Interviewer: The target is the DUF4878 domain-containing protein from Clostridium tyrobutyricum.

Its sequence is: MKGFDILIKNKKYILFVTIFIFTFVFTSCNKNTQNSNIDRNEIYTIVKESFLTQSGYSNEISKHMSEAVFNNINVYKVYSLNDKQYKKPVKINLDLKQKSQETKNGTTYENMIYSITIKDSQNKTISGSCDVPVKFTIQAANDTWYITNKEEPA

The starting minibinder is: SLEEELEALKEKLKKKFRYFFRGQHKNASPADKEIAEENFAILKEIEDNVDSFTEEDYEEAIEAVKEMLVIIEKILAKAAAQ

Co-folded model of the target and the binder:
């Protein structure tokens, strides 16, 4: 497989060229525009727990999210982490950022970006996703909220 | 621009890796899994350092992402055929 050998050699060049600039980029926090009574910190917390939990679709998560959405974001449902070729235990790193929230006709849309890095016990990267934009559809009712849908690029 | 070209190519590559790790991974040979894993790690290095790229860095990253796209597409095709 000649293409694979070439890429392995090119990895050295990319790593050598790209790595070692101590550049600090100042980013401003964008202000939040909130058009609803839904607590954005609570949404973030439930979504983060739903990505990372090993306890499955718990009673607490079920108060705020459909099982379909849970199964489509939970790392233990989405990735093949039990493959015997992987050296266990695996380590999962989630970077989850809230981008914006919109409310239209009682329906709230929470836009986030997530990255997942999965490493084996020897710190080798074995799986993940980079910078995936995701939109959660949230229904507000009385004093609570519920995620009914998730959209992300194919 | 080089920035726009790299971003478009990276987006294509990210989609191929998502499709691979979330679906076709189980059908791939151990060797192909390892190559995909190594190439995904290279994409993460590009992402982590892109804010500091020179023009030469962009050119090299563009070539690397193009090569990784060819490779992941071949891996996906083999996994689909079993």
């Amino acid at each position: 497989m000649k293409g694979f050998d070439i890429l392995i050699k090119n990895k050295k060049y990319i790593l050598f060229v790209t790595i070692f600039i101590f550049t600090f980029v100042f980013t401003s926090c964008n202000k939040n525009t909130q058009n609803s009574n839904i607590d954005r910190n609570e949404i973030y917390t439930i979504v983060k727990e739903s990505f990372l939990t090993q306890s499955g679709y718990s009673n607490e998560i079920s108060k705020h999210m459909s099982e379909a959405v849970f199964n489509n974001i939970n790392v233990y449902k989405v990735y093949s982490l039990n493959d015997k070729q992987y050296k266990k235990p695996v380590k999962i790193n989630l970077d989850l950022k809230q981008k914006s929230q919109e409310t239209k006709n009682g329906t709230t849309y929470e836009n986030m970006i997530y990255s997942i890095t999965i490493k084996d016990s020897q710190n080798k990267t074995i799986s993940g996703s980079c910078d995936v934009p995701v939109k959660f559809t949230i229904q507000a009712a009385n004093d609570t909220w519920y995620i009914t849908n998730k959209e992300e690029p194919a | 621009s080089l920035e726009e070209e790299l971003e478009a190519l990276k987006e294509k590559l990210k989609k191929k890796f998502r499709y691979f790790f979330r679906g076709q991974h189980k059908n791939a040979s151990p060797a192909d899994k390892e190559i995909a894993e190594e190439n995904f790690a290279i994409l993460k290095e590009i992402e982590d350092n892109v804010d500091s790229f020179t023009e030469e860095d962009y050119e090299e990253a563009i070539e690397a992402v193009k090569e990784m796209l060819v490779i992941i597409e071949k891996i996906l095709a083999k996994a689909a055929a079993q």

All the structures and binding effects we discuss are computed predictions, not measurements. What does E47T, in the binder's second helix, do?

Designer: Predicted affinity increases. The binder's Glu47 sits near the target's Asp131, which is also negative, while threonine only grazes it, so relief of repulsion is a likely reason. Elsewhere, binder Arg18 gains a hydrogen bond to the backbone of target Ala154, and binder Lys14 loses its salt bridge to Asp131. This variant becomes the parent, the design that further edits build on and are compared with.

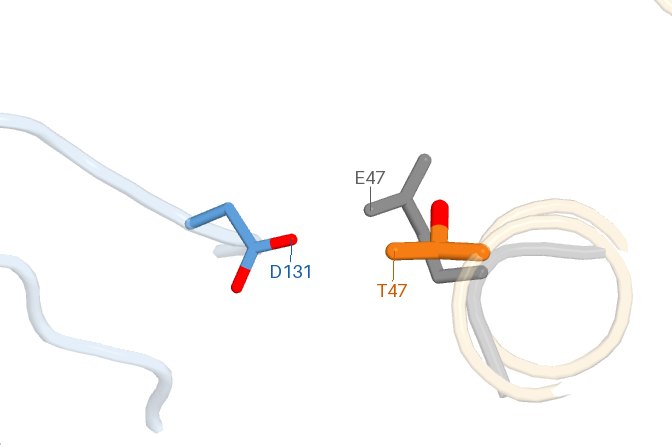
E47T near target Asp131, with the old binder laid onto the new pose, the old side chain gray, the new one orange and target residues blue. In every panel, a dashed line is a polar contact in that particular model; only those that persist from model to model count as bonds in the text.

Interviewer: What about K44L, a turn away on that helix?

Designer: It is predicted to bind better. Both side chains rest against target Cys130, but leucine is uncharged and probably suits that nonpolar neighbour better. Binder Lys14 recovers its salt bridge and binder Arg18 settles against target Ser129, although binder Phe40 loses contact with Cys130. Leu44 is carried forward.

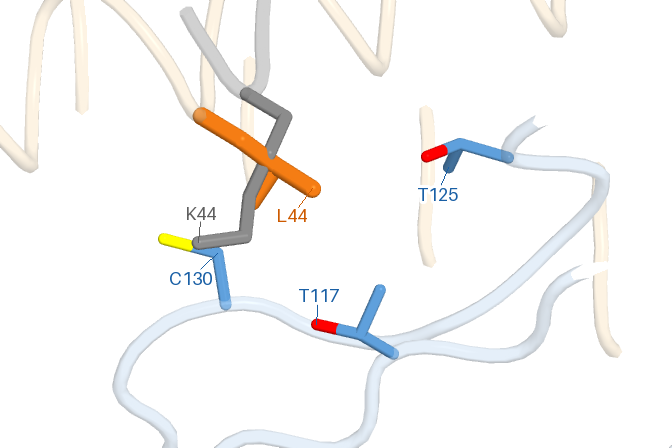
K44L with target Thr117, Thr125 and Cys130.

Interviewer: And E34S in helix 2, together with E60R in helix 3?

Designer: Predicted affinity decreases sharply, so the parent stays. Binder Glu34 forms a salt bridge with target Lys124 that serine cannot make, while binder Glu60 only brushes target Lys11. The variant cannot be placed reliably on the target, and this pair alone doesn't tell us which edit is responsible.

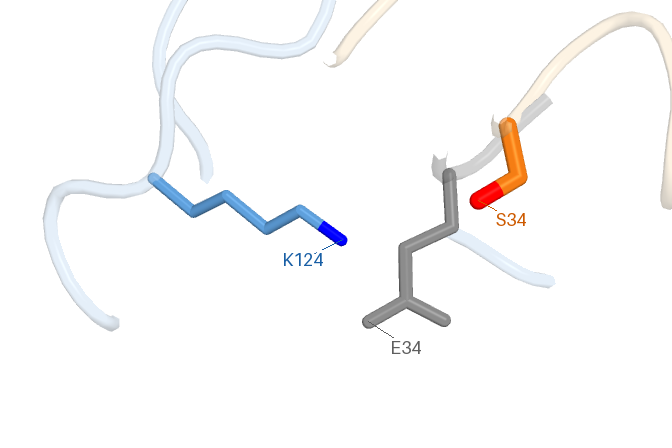
E34S beside target Lys124.

Interviewer: How do E60K and A64I fare, both in helix 3?

Designer: Predicted binding is about the same. Neither new residue makes a lasting contact with the target, and the old ones made little or none. The binder shifts, its Phe21 leaving target Ile126 and its Ile42 leaving target Phe4, at no apparent net cost. Neither edit is kept.

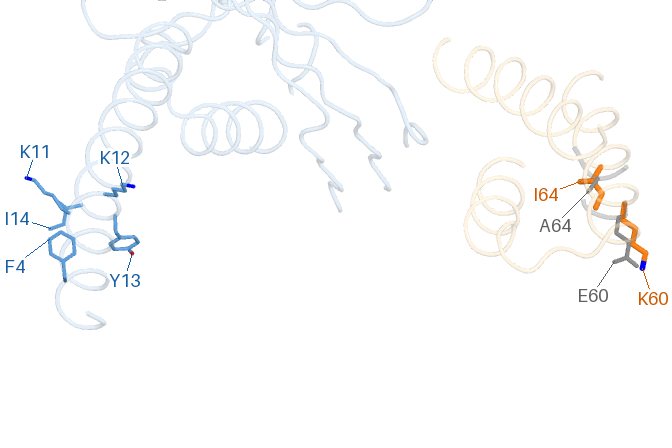
E60K and A64I with target Phe4, Lys11, Lys12, Tyr13 and Ile14.

Interviewer: What happens with F40W in helix 2 plus E56D in helix 3?

Designer: Predicted affinity hardly changes, and the parent stands. Binder Phe40 lies across target Thr125, Ser127, Gly128 and Ser129. In a shifted pose, tryptophan covers Ser127 through Cys130 and hydrogen-bonds to the Ser127 backbone, suggesting that another flat ring can serve here. Shortening binder Glu56 removes only a glancing contact with target Lys11.

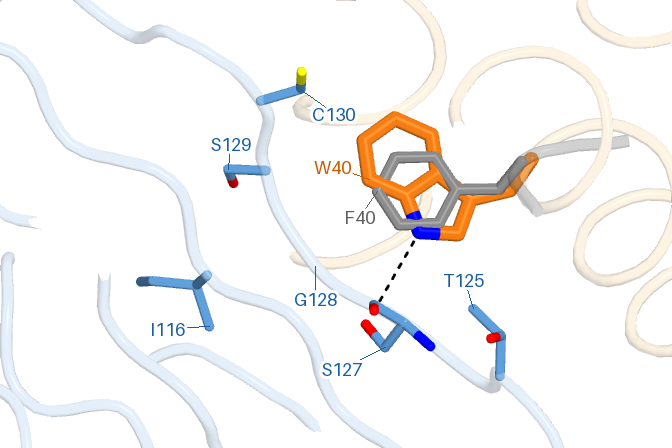
F40W with target Ile116, Thr125 and Ser127 through Cys130.

Interviewer: And K33I with E37L, both on helix 2?

Designer: They are predicted to weaken binding greatly and are dropped. In the parent, Lys33 pairs with target Asp83, while Glu37 pairs with target Lys124 and leans on target Ile126. Nonpolar replacements cannot form those salt bridges and may fit poorly among charged neighbours. No dependable pose emerges, though, and I can't separate the two edits.

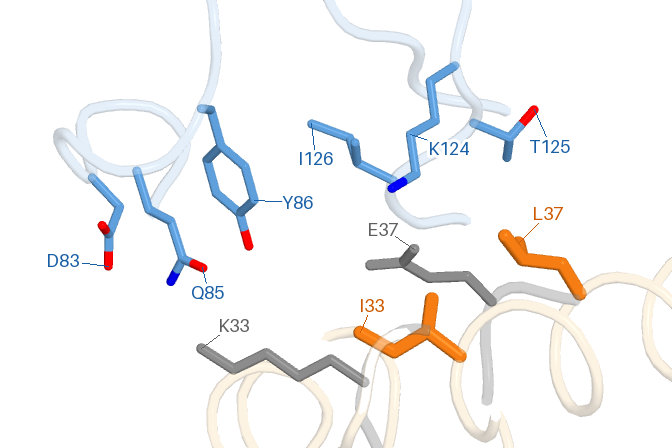
K33I and E37L with target Asp83, Gln85, Tyr86 and Lys124 through Ile126.

Interviewer: What does E38D do on the same helix?

Designer: It leaves predicted binding essentially unchanged. Binder Glu38 skims target Lys2, whereas the shorter aspartate forms a salt bridge with target Lys124 as the pose shifts. Surface ion pairs often gain little over contact with water, which may apply here. The parent keeps Glu38.

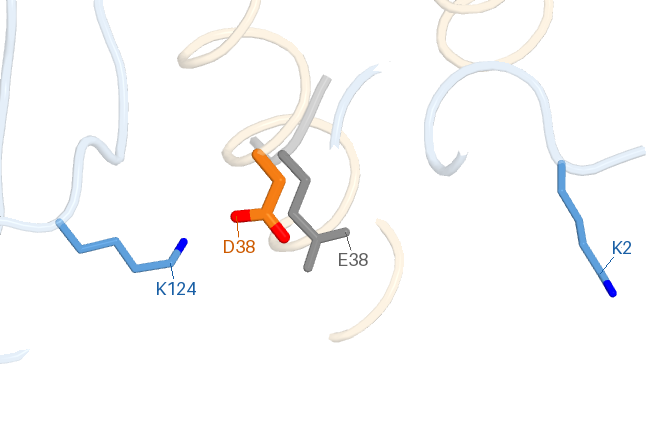
E38D with target Lys2 and Lys124.

Interviewer: Over on helix 1, what about F21L with R22I?

Designer: That variant is predicted to bind far worse and is set aside. Binder Phe21 nestles against target Tyr79, Ile126 and Ser127. Binder Arg22 lies on target Val78 and Tyr79, hydrogen-bonds to Tyr114 and Ser129, and forms a salt bridge with Glu152. Removing both the ring and that polar network plausibly explains why no reliable pose remains, but each edit's share is unknown.

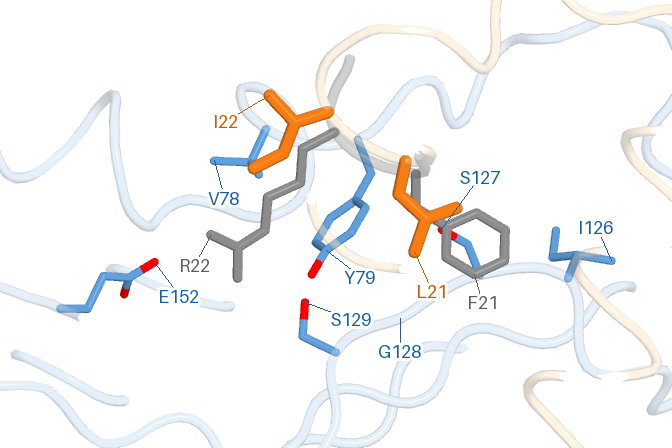
F21L and R22I laid onto the parent's pose, with target Val78, Tyr79, Ile126 through Ser129 and Glu152.

Interviewer: How does F40M in helix 2 do alongside A64Y in helix 3?

Designer: There is a large decrease in predicted affinity, so neither is kept. Methionine replaces the binder ring that covers target Thr125 and Ser127 through Ser129, and tyrosine adds bulk where binder Ala64 had no stable contact. With the variant's placement uncertain, either could contribute.

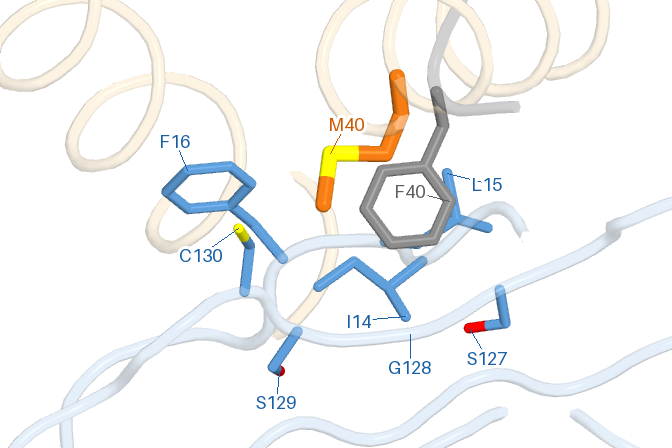
F40M with target Ile14 through Phe16 and Ser127 through Cys130.

Interviewer: And I35V, in helix 2?

Designer: It is predicted to bind about as well as the parent. Binder Ile35 only grazes target Lys2, and valine has no persistent contact in the shifted pose, so there seems little to lose. Ile35 stays.

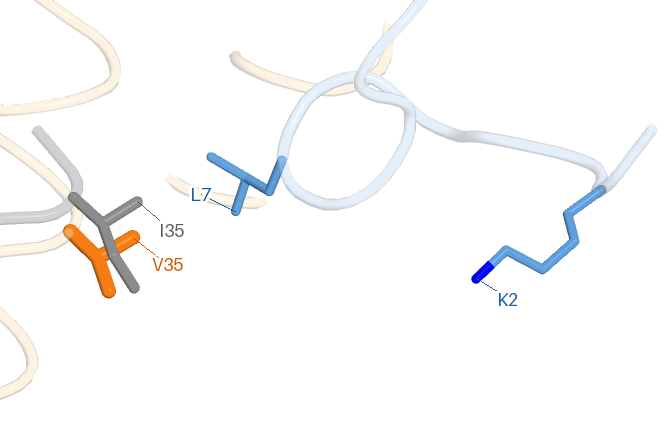
I35V with target Lys2 and Leu7.

Interviewer: What about F40M by itself?

Designer: It is predicted to weaken binding severely, again without a trustworthy pose, so this edit needs no help from A64Y to do harm. Around Gly128, the target's small residues probably offer a shallow surface that a rigid ring covers better than a flexible chain. The binder keeps Phe40.

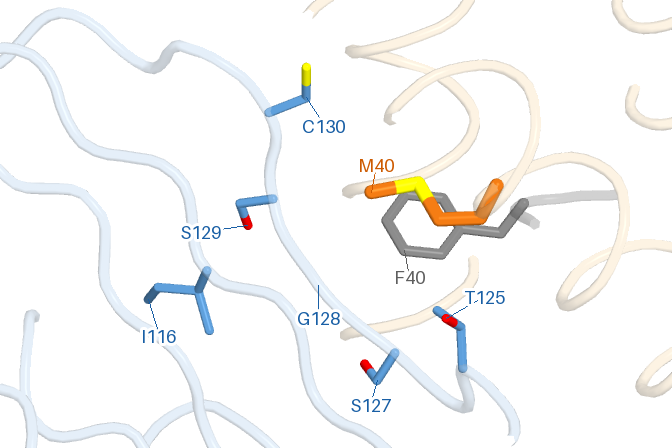
F40M with target Ile116, Thr125 and Ser127 through Cys130.

Interviewer: What comes of R18H in helix 1 with T47N in helix 2?

Designer: Predicted affinity increases, and both enter the parent. Binder His18 keeps arginine's packing against target Ser129 and Val132, but trades the bond to the Ala154 backbone for hydrogen bonds to Ser129 and Glu152. Binder Asn47 still touches target Cys130 and adds a hydrogen bond to Asp131. As the pose shifts, binder Arg22 gains hydrogen bonds to target Asn72 and loses its salt bridge to Glu152. Better-matched polar contacts may explain the gain, though neither edit can be credited alone.

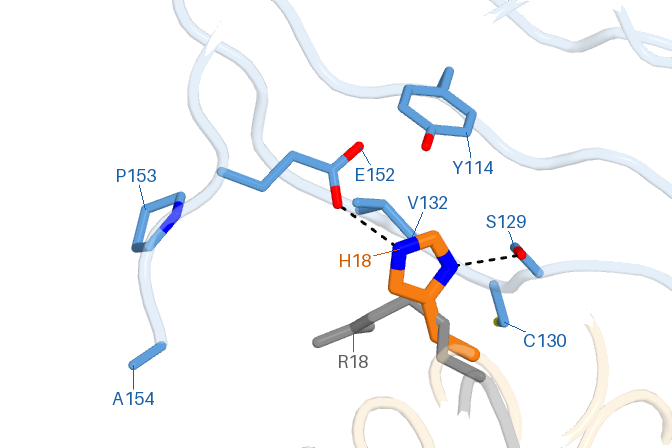
R18H with target Tyr114, Ser129, Cys130, Val132 and Glu152 through Ala154.

Interviewer: And F17W with F21V, both in helix 1?

Designer: This variant is predicted to bind worse and isn't kept. Binder Trp17 hydrogen-bonds to the backbone of target Gly128, a residue Phe17 scarcely reached. But binder Val21 holds only target Tyr79, giving up Ser127. In the shifted pose, binder Arg22 loses Tyr79 and binder His25 loses target Tyr86. The lost contacts may outweigh those gained.

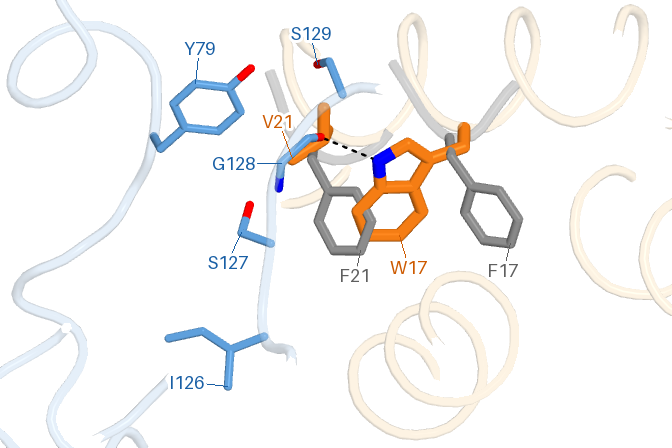
F17W and F21V with target Tyr79 and Ile126 through Ser129.

Interviewer: What about D48S in helix 2 with E60R in helix 3?

Designer: Predicted affinity decreases steeply, so the parent is unchanged. Contacts at the edited positions don't explain it, since binder Glu60 merely brushes target Ile6 and neither Asp48 nor the replacements engage the target steadily. The pose does move, costing binder Lys15 its hold on target Ala154 and binder Arg22 a hydrogen bond to target Asn72.

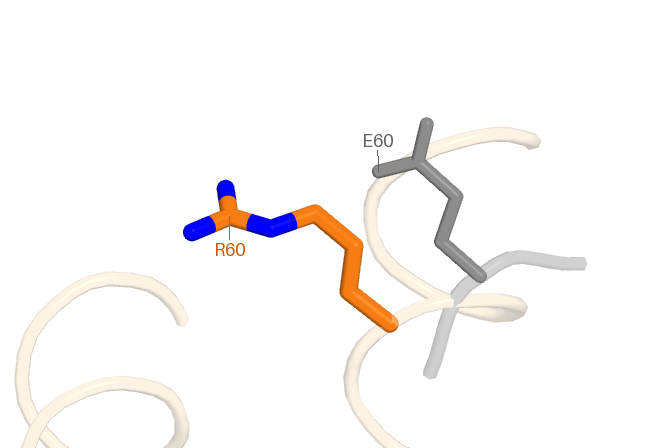
E60R, with the old binder laid onto the new pose and no target residue near enough to draw.

Interviewer: How does F40I, in helix 2, turn out?

Designer: It is predicted to bind much worse. The binder shifts, and isoleucine touches only target Gly128, where phenylalanine also spans Thr125, Ser127 and Ser129. Taken with methionine and tryptophan, this suggests that the site needs a broad aromatic face, beyond simple hydrophobicity. Phe40 remains in the parent.

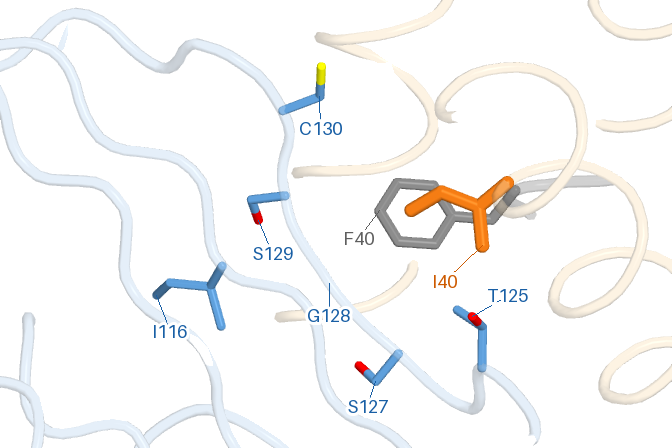
F40I with target Ile116, Thr125 and Ser127 through Cys130.

Interviewer: And E60R alone?

Designer: It is predicted to weaken binding greatly and is discarded. No reliable pose results, and binder Glu60's faint contact with target Ile6 doesn't explain why. Nor does charge reversal alone, since lysine was tolerated alongside A64I. E60R could account for the earlier losses with E34S and D48S, leaving their own effects unresolved.

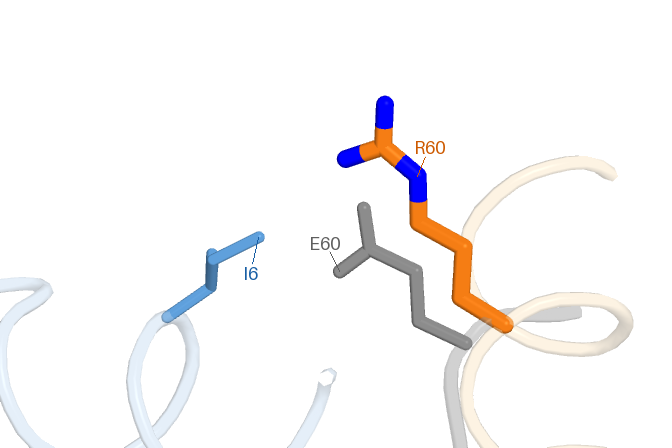
E60R laid onto the parent's pose, with target Ile6.

Interviewer: What do G23H in helix 1 and E37G in helix 2 do together?

Designer: They are predicted to strengthen binding, and both are carried forward. Their own contacts hardly explain it. Binder His23 just reaches target Ala154, and Gly37 gives up glutamate's hydrogen bond to target Tyr86 and its packing against Ile126. However, the pose shifts, and binder His25 now hydrogen-bonds to target Ser80 and rests against Ser80 and Asp83. Removing a side chain may let the binder settle onto that loop, but neither edit is isolated.

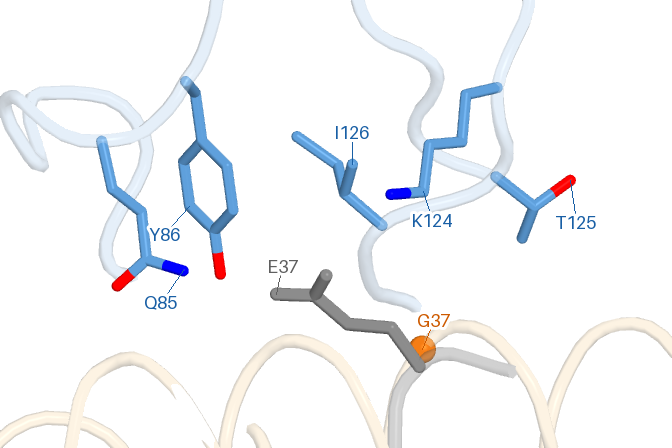
E37G with target Gln85, Tyr86 and Lys124 through Ile126.

Interviewer: How about H18W with F21N, on helix 1?

Designer: Predicted affinity decreases, so the parent stays. Binder Trp18 packs more widely and bonds to the backbone of target Cys130, but loses histidine's hydrogen bonds to Ser129, Glu152 and the Pro153 backbone. Binder Asn21 still touches target Tyr79 and hydrogen-bonds along Ser127 through Ser129, while binder Arg22 slips off Tyr79. The new bonds may not repay the loss of the histidine network and the phenyl ring.

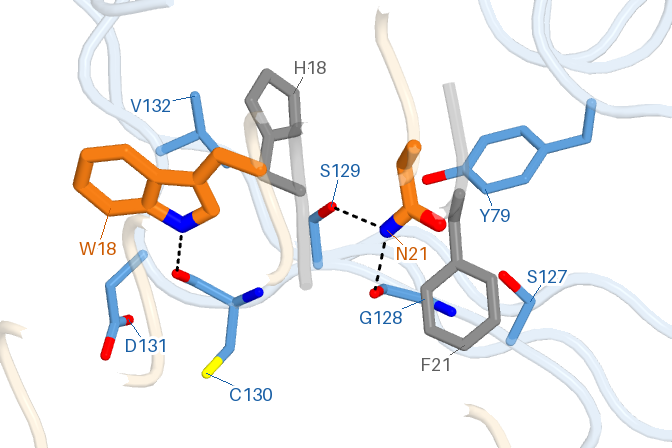
H18W and F21N with target Tyr79 and Ser127 through Val132.

Interviewer: And N47H, in helix 2?

Designer: Predicted affinity holds roughly level. Like asparagine, histidine sits against target Cys130 and hydrogen-bonds to Asp131, so it seems to fill the same role. The pose shifts, and binder Lys14 no longer packs against Asp131. The parent keeps Asn47.

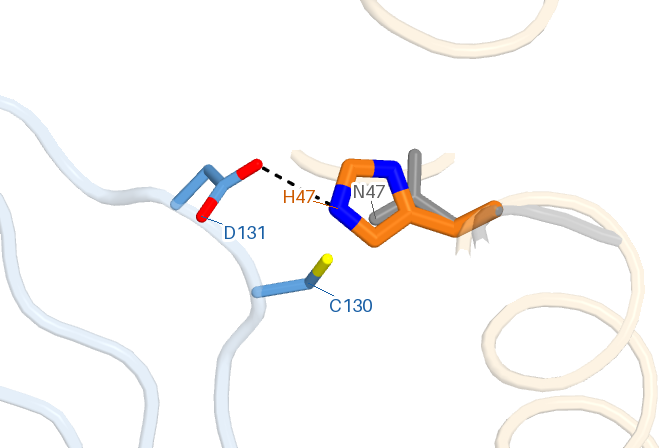
N47H, with the old binder laid onto the new pose, beside target Cys130 and Asp131.

Interviewer: Which design comes out best overall?

Designer: The one carrying R18H, G23H, E37G, K44L and E47N, the last by way of threonine. It is predicted to bind far better than the start, with a confidently modelled interface.

Its sequence is: SLEEELEALKEKLKKKFHYFFRHQHKNASPADKEIAGENFAILLEINDNVDSFTEEDYEEAIEAVKEMLVIIEKILAKAAAQ

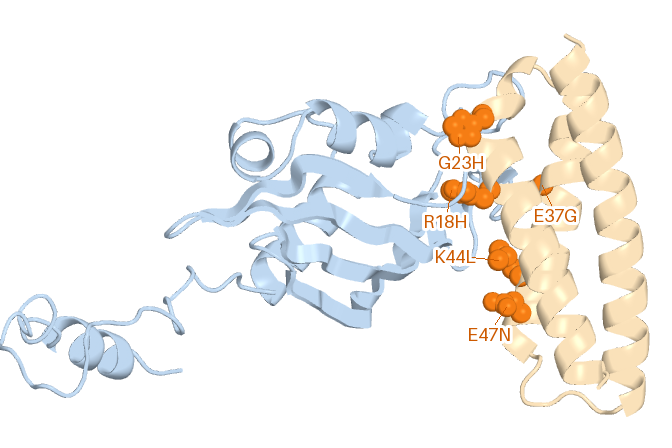
The whole final complex, with the target pale blue, the binder pale orange and side chains that differ from the start as orange spheres.

Interviewer: So what does this target want from a binder?

Designer: The predictions favor helices 1 and 2 covering the target from Thr125 to Val132. They favor an aromatic ring at binder position 40, over target Gly128, and leucine at 44 against target Cys130. Beside target Asp131, they prefer a neutral hydrogen-bonding residue at binder position 47, such as asparagine or histidine, with binder Lys14 supplying the opposite charge.

On helix 1, they favor the binder's His18 bonding to target Ser129 and Glu152, its Phe21 and Arg22 against target Tyr79, and its His25 on the target loop around Ser80. Binder Lys33 and Glu34 pair with target Asp83 and Lys124, and glycine is accommodated at binder position 37. These preferences are less certain, because they rest on paired edits or on contacts alone.

The predictions argue against methionine or isoleucine at binder position 40, glutamate at 47, and combinations that strip the ring from 21 or put bulky nonpolar residues at both 33 and 37. They also disfavor arginine at 60, for reasons the contacts don't reveal.